User: The target is an HPt domain-containing protein from Pseudomonadota.

Target sequence: MPTTPPPPPINRHWVLEQIGDDEDLLREIAAVFMLDSPDLRQRLADCLSSGDAAALHATAHCAKSAVGNFGSPLAVAAAVALEEAAKTGDTAALPALTTQLCSALLSVEEALQREVLNP

Starting minibinder: PTRAERLVEQINKLIAQAKRLNRGSPDVTRALADIEETMKEAGKLSEEALVRIIMQLLDIIRDLQ

Co-folded model of the target and the binder:
């Protein structure tokens, strides 16, 4: 079992360093993510249920970019794992990995609400 | 400055940063050129569109590091 706690869903300090400590910009970037993420989660579910691995790969790639801006190592790792499994045809892994990514997206949404949008 | 003007200023700083980090990647050079072309009409872009450009630039910079 791991002896260290998992990283948090976002790293607010890291994001602020990237954008010159601009708190308003952080809120705006978070707001755009909040617009995009539910659609990404729905598309992941739809792609999985339709068996469209190419679309699943493309959607996982979009999710990776979306969460990468918030210092979200668990969400990035989940997106990379799904992206790779879809690319290599590891069909048996796709349902669990898609669920993992959707859960990670929700964790980022909840953390942004708590730490950025409604602190 | 207006909110849009502040976002444009940030975009210009991030473009300059990405250019400094770029070691001749043609994909990065092309992506930055496309962003610069879009920015020629920055006054017609919504604040959301400007924020999305910033997010794209941050993604580019992250990949260069």
């Amino acid at each position: 079992m791991p002896t260290t706690p998992p990283p948090p869903p976002i790293n607010r300090h890291w994001v602020l360093e990237q954008i010159g400590d601009d708190e308003d910009l952080l809120r705006e970037i978070a707001a755009v993510f909040m617009l995009d993420s539910p659609d990404l989660r729905q598309r992941l579910a739809d792609c999985l249920s339709s068996g469209d691995a190419a679309a699943l790969h493309a959607t996982a790639h979009c999710a990776k970019s979306a969460v990468g801006n918030f210092g979200s190592p668990l969400a990035v790792a989940a997106a990379v794992a799904l992206e790779e499994a879809a690319k290599t045809g590891d069909t048996a892994a796709l349902p669990a990995l898609t669920t993992q990514l959707c859960s990670a997206l929700l964790s980022v949404e909840e953390a942004l609400q708590r730490e950025v949008l409604n602190p | 400055p207006t909110r849009a003007e502040r976002l444009v200023e940030q975009i210009n700083k991030l473009i300059a940063q990405a250019k400094r980090l770029n070691r001749g990647s043609p994909d990065v050079t092309r992506a930055l050129a496309d962003i610069e072309e879009t920015m020629k009409e920055a006054g017609k872009l919504s604040e959301e569109a400007l924020v999305r450009i910033i997010m794209q630039l941050l993604d580019i910079i992250r990949d260069l590091q």

Advisor: Every structure and binding outcome here is computed rather than measured.

User: What does editing the binder's Met55 to Glu do?

Advisor: Met55, on helix 3, rests against target Ile29 and Val32. With Glu, predicted binding is far weaker. No reliable bound arrangement emerges, possibly because this starting interface cannot absorb the cost of a charge on a hydrophobic patch.

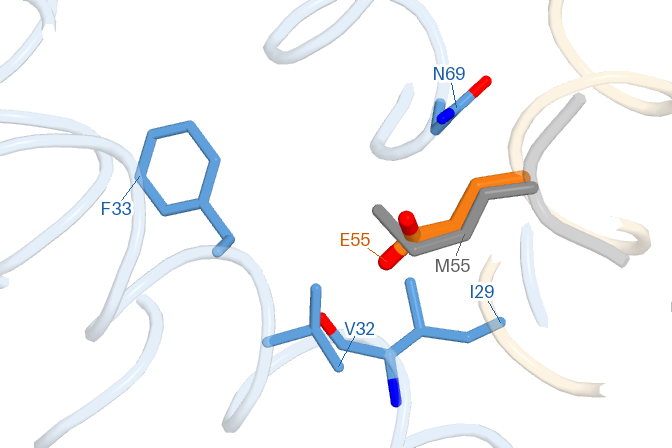
Met55 to Glu, with the old side chain gray, the new one orange, and target Ile29, Val32, Phe33 and Asn69 blue. Throughout, dashed lines are the polar contacts of just the one model drawn; a bond that most other predictions lack is treated as absent in the text.

User: And Asp59 to Met?

Advisor: Asp59, also on helix 3, touches and hydrogen-bonds to target Ser65. This variant is a poorer predicted binder than the start. Met still touches Ser65, and binder Arg62 reaches target Trp14, but the hydrogen bond disappears, which may contribute.

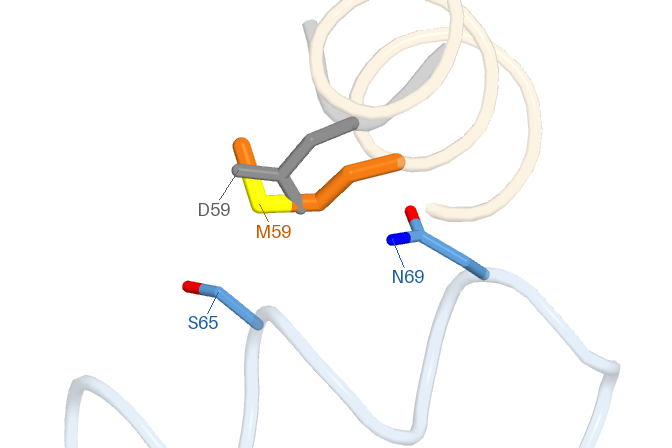
Asp59 to Met, with target Ser65 and Asn69.

User: What about Leu7 to Tyr?

Advisor: Leu7, on helix 1, only grazes target Leu25 and Glu28. Predicted binding is stronger, making this the best design so far. Tyr settles against Leu25, its larger ring probably filling space that leucine leaves open.

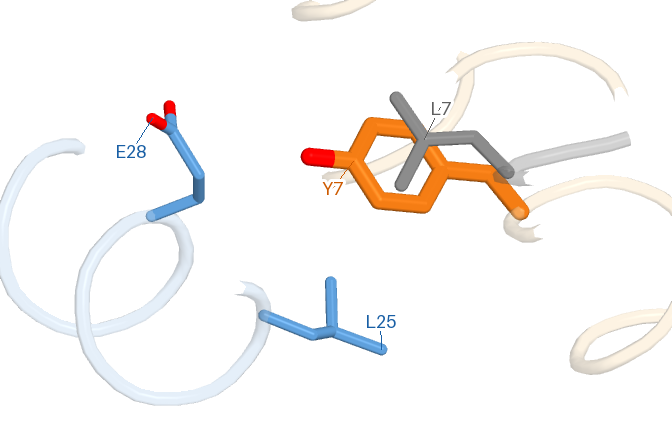
Leu7 to Tyr, with target Leu25 and Glu28.

User: On that design, what does Glu47 to Ile do?

Advisor: Glu47, on helix 3, has no lasting target contact. The variant is a better predicted binder, so Ile47 is carried forward with Tyr7. Ile merely brushes target Glu28, but removing a negative charge nearby may ease repulsion. Binder Tyr7 now also lies against Glu28 and Arg62 hydrogen-bonds to target Asn69, while binder Leu58 loses its packing against target Ile19.

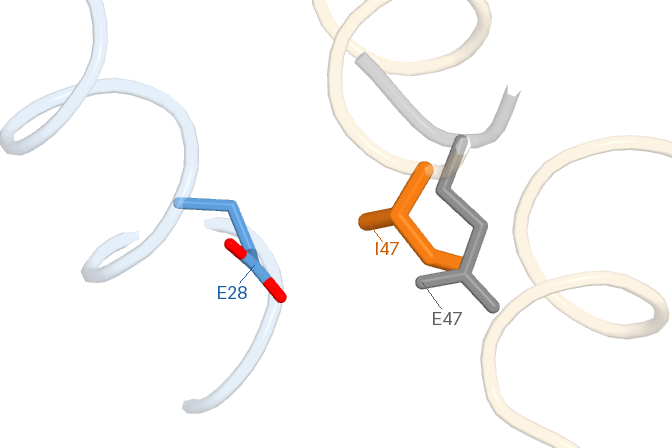
Glu47 to Ile, with target Glu28.

User: How does Val51 to Leu fare?

Advisor: Val51, on helix 3, sits against target Glu28 and Ile29. Leu weakens predicted binding, so Val stays. Leu contacts Glu28 and Val32 instead. Binder Gln10, Leu14 and Gln17 gain contacts with target Gln18, while binder Arg6, Tyr7 and Arg62 lose theirs with target Asp24, Glu28 and Asn69, respectively. The longer side chain seems to shift the whole binder.

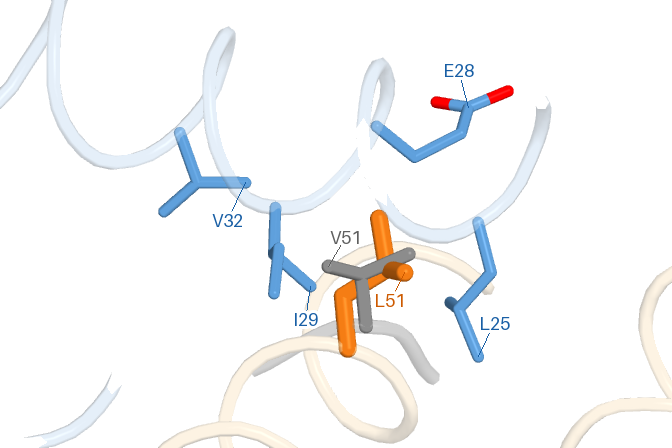
Val51 to Leu, with target Leu25, Glu28, Ile29 and Val32.

User: What about Met55 to Glu with Tyr7 and Ile47 present?

Advisor: Met55 still lies on target Ile29 and Val32. This time predicted binding is about the same, and Met stays. Glu keeps both contacts, and binder Leu58 meets target Asn69. Perhaps the two retained edits steady the interface enough for Glu to pack through its hydrocarbon stem.

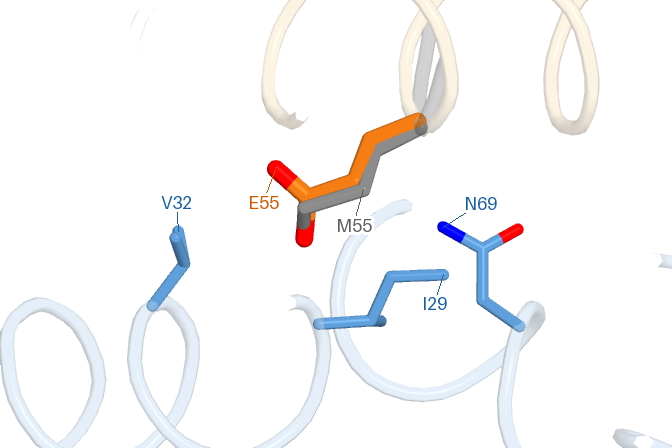
Met55 to Glu, with target Ile29, Val32 and Asn69.

User: And Leu14 to Phe?

Advisor: Leu14, on helix 1, makes no consistent target contact. Phe gives stronger predicted binding and joins Tyr7 and Ile47 in the best design so far. The ring skims target Gln18, and binder Arg3 gains contact with target Asp24. These small changes do not clearly explain the gain.

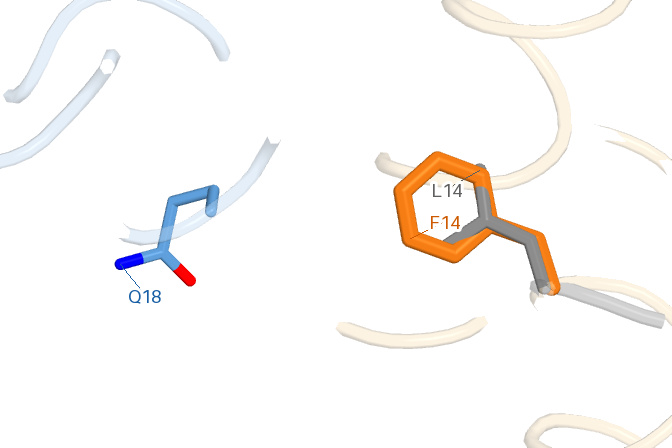
Leu14 to Phe, with target Gln18.

User: What happens with Asp59 to Pro?

Advisor: Asp59 still touches and hydrogen-bonds to target Ser65. The result is a poorer predicted binder, so Asp stays. Pro lies against target Ser65 and Asn69, and binder Leu58 also meets Asn69. Like Met, Pro loses the hydrogen bond, and it may also strain the helix.

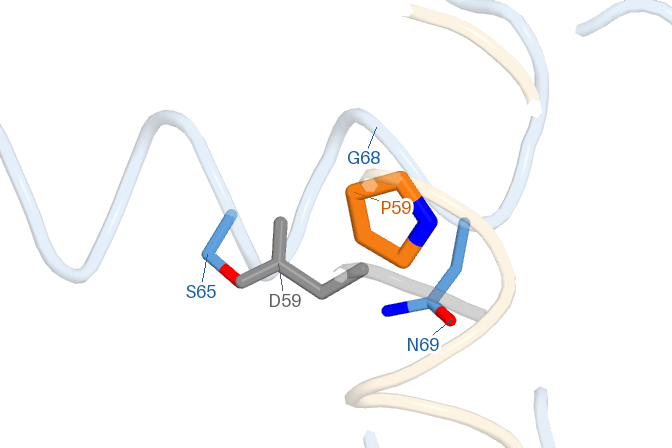
Asp59 to Pro, with target Ser65, Gly68 and Asn69.

User: And Leu58 to Gln?

Advisor: Leu58, on helix 3, lightly contacts target Gln18, Ile19, Ile29 and Asn69. Predicted binding is essentially unchanged, and Leu stays. Gln brushes the same residues, suggesting a position too loosely packed to need a hydrophobic side chain.

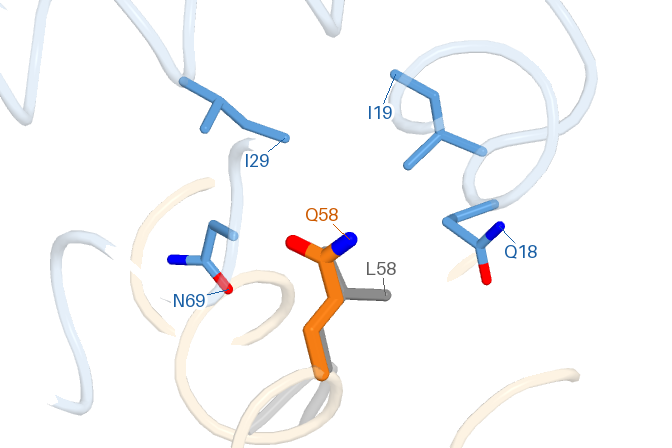
Leu58 to Gln, with target Gln18, Ile19, Ile29 and Asn69.

User: What does Arg52 to Asn do?

Advisor: Arg52, on helix 3, leans on target Val32 and forms a salt bridge with Asp36. Predicted binding holds level, and Arg stays. Asn loses the bridge and only grazes Val32. Binder Asp59 stops packing against target Ser65, while binder Tyr7 gains a hydrogen bond to target Glu28, which may compensate.

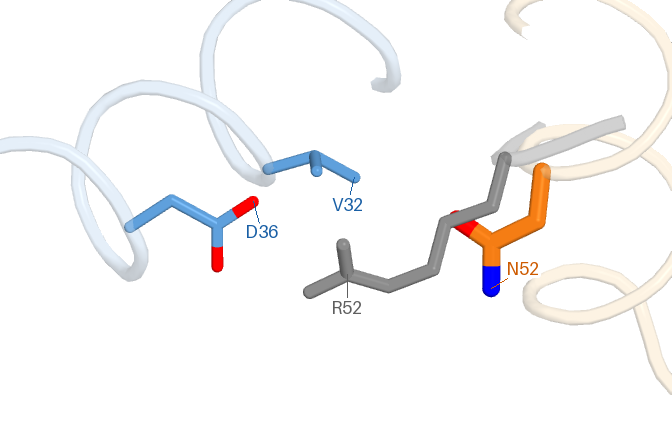
Arg52 to Asn, with target Val32 and Asp36.

User: How about Met55 to Ile?

Advisor: Met55 covers target Ile29 and Val32. The variant is a comparable predicted binder and is not kept. Ile covers the same pair, and binder Leu58 meets target Asn69. A branched hydrophobic side chain apparently serves equally well.

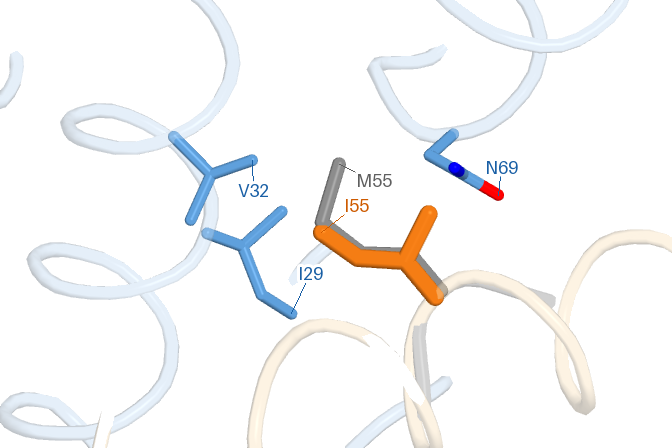
Met55 to Ile, with target Ile29, Val32 and Asn69.

User: And Ile54 to Val?

Advisor: Ile54, on helix 3, rests on target Leu25. Predicted binding hardly moves, so Ile stays. Val still reaches Leu25, suggesting that the extra carbon adds little.

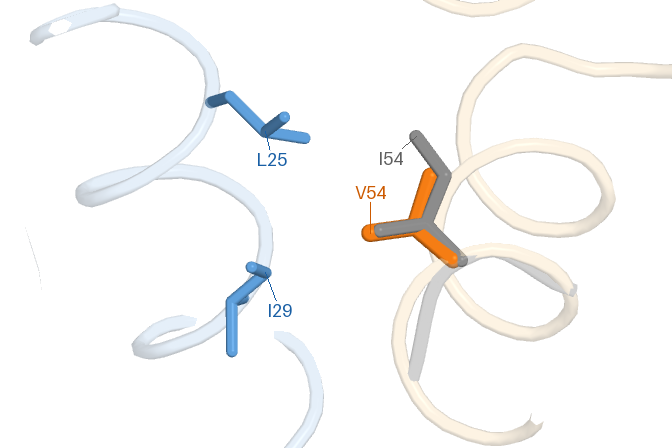
Ile54 to Val, with target Leu25 and Ile29.

User: What about Ile47 to Thr?

Advisor: Ile47 just brushes target Glu28. With Thr, predicted binding is similar, and Ile stays. Thr makes the same light contact, binder Arg3 forms a salt bridge with target Asp24, and binder Val51 reaches target Leu25. The earlier gain here probably owes more to removing a charge than to hydrophobicity.

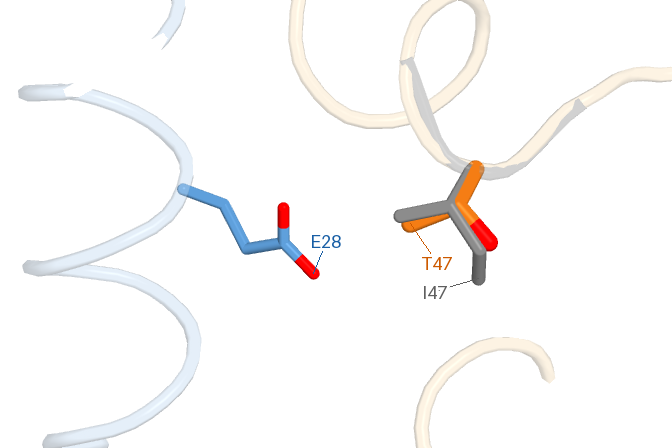
Ile47 to Thr, with target Glu28.

User: How does Arg52 to Asp fare?

Advisor: Arg52 touches target Val32 and pairs with Asp36. Reversing the charge leaves predicted binding about the same, and Arg stays. Asp52 makes no lasting target contact, and binder Asp59 loses both its packing and its hydrogen bond with target Ser65, so that bond appears dispensable here. Binder Tyr7 hydrogen-bonds to target Glu28 and binder Phe14 meets target Ile19, possibly offsetting the losses.

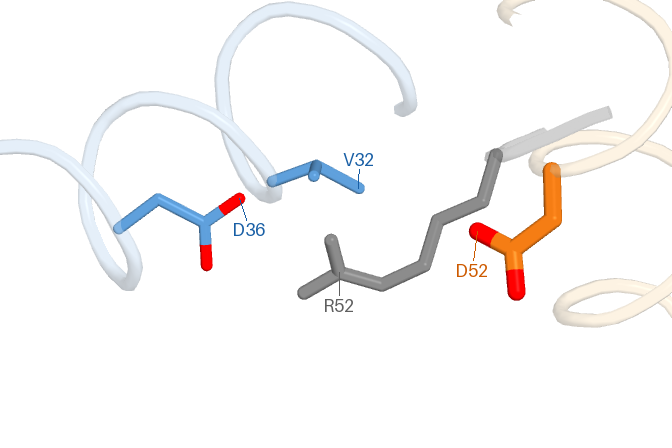
Arg52 to Asp, with target Val32 and Asp36.

User: And Asn12 to Asp?

Advisor: Asn12, on helix 1, has no regular contact with the target. The variant is neither a better nor a poorer predicted binder, so Asn stays. Asp makes no regular contact either, and its charge is probably too distant to matter.

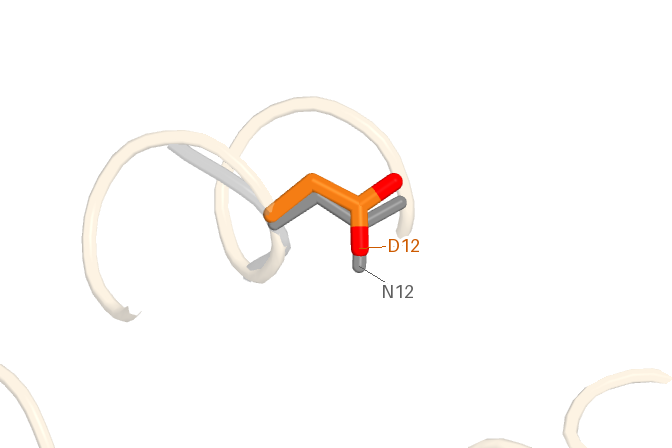
Asn12 to Asp, with no target residue near enough to draw.

User: What does Tyr7 to Phe do?

Advisor: Tyr7 lies against target Leu25 and Glu28 and hydrogen-bonds to the Leu25 backbone. Predicted binding is much the same, and Tyr stays. Phe keeps the packing without that bond, while binder Arg3 trades packing against target Asp24 for a salt bridge and leans on Glu28. The ring seems to matter more than the hydroxyl.

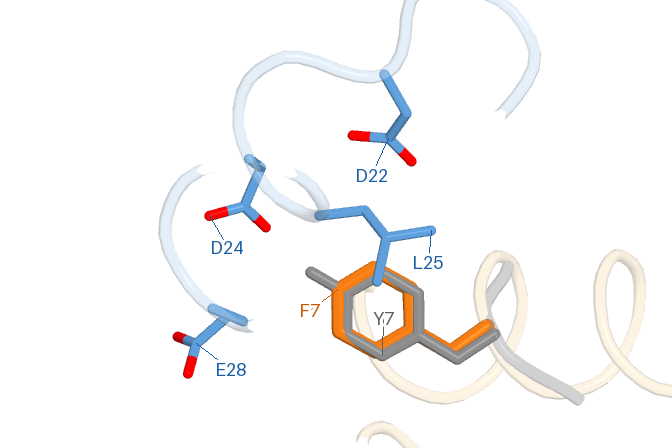
Tyr7 to Phe, with target Asp22, Asp24, Leu25 and Glu28.

User: Which design is best overall?

Advisor: The one combining Leu7 to Tyr, Leu14 to Phe and Glu47 to Ile. It is a far better predicted binder than the start, with a confidently modelled interface.

Its sequence: PTRAERYVEQINKFIAQAKRLNRGSPDVTRALADIEETMKEAGKLSIEALVRIIMQLLDIIRDLQ

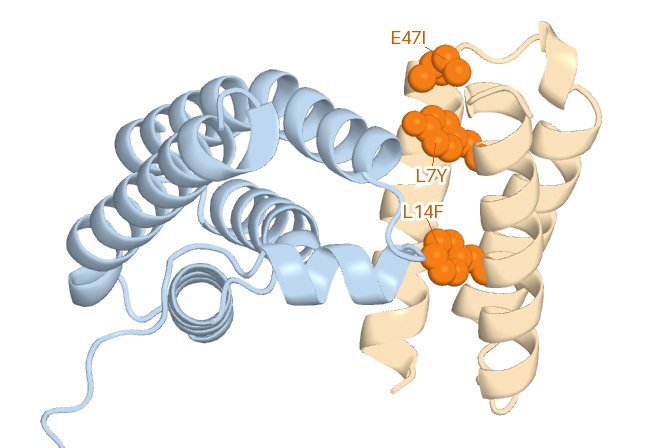
The whole complex, with the target pale blue, the binder pale orange, and binder Tyr7, Phe14 and Ile47 as orange spheres.

User: What does this target want from a binder?

Advisor: The predictions favor covering the target's hydrophobic Leu25, Ile29 and Val32 with an aromatic ring at binder position 7, a compact Val at 51, and hydrophobic side chains at 54 and 55. They also favor Phe at 14 and an uncharged residue at 47, near target Glu28.

Around this core, binder Arg3 and Arg6 pair with the target's acidic Asp22, Asp24 and Glu28, and binder Arg62 hydrogen-bonds to target Asn69 and the backbone of Ser65 and Gly68, though no variant tests these arginines. Binder positions 12, 52 and 58 tolerate the edits tried.

The predictions argue against Leu at 51 and against replacing Asp59, beside target Ser65, with Met or Pro. Glu at 55 is risky: it is tolerated alongside Tyr7 and Ile47, but predicted binding is far weaker when it enters the starting design.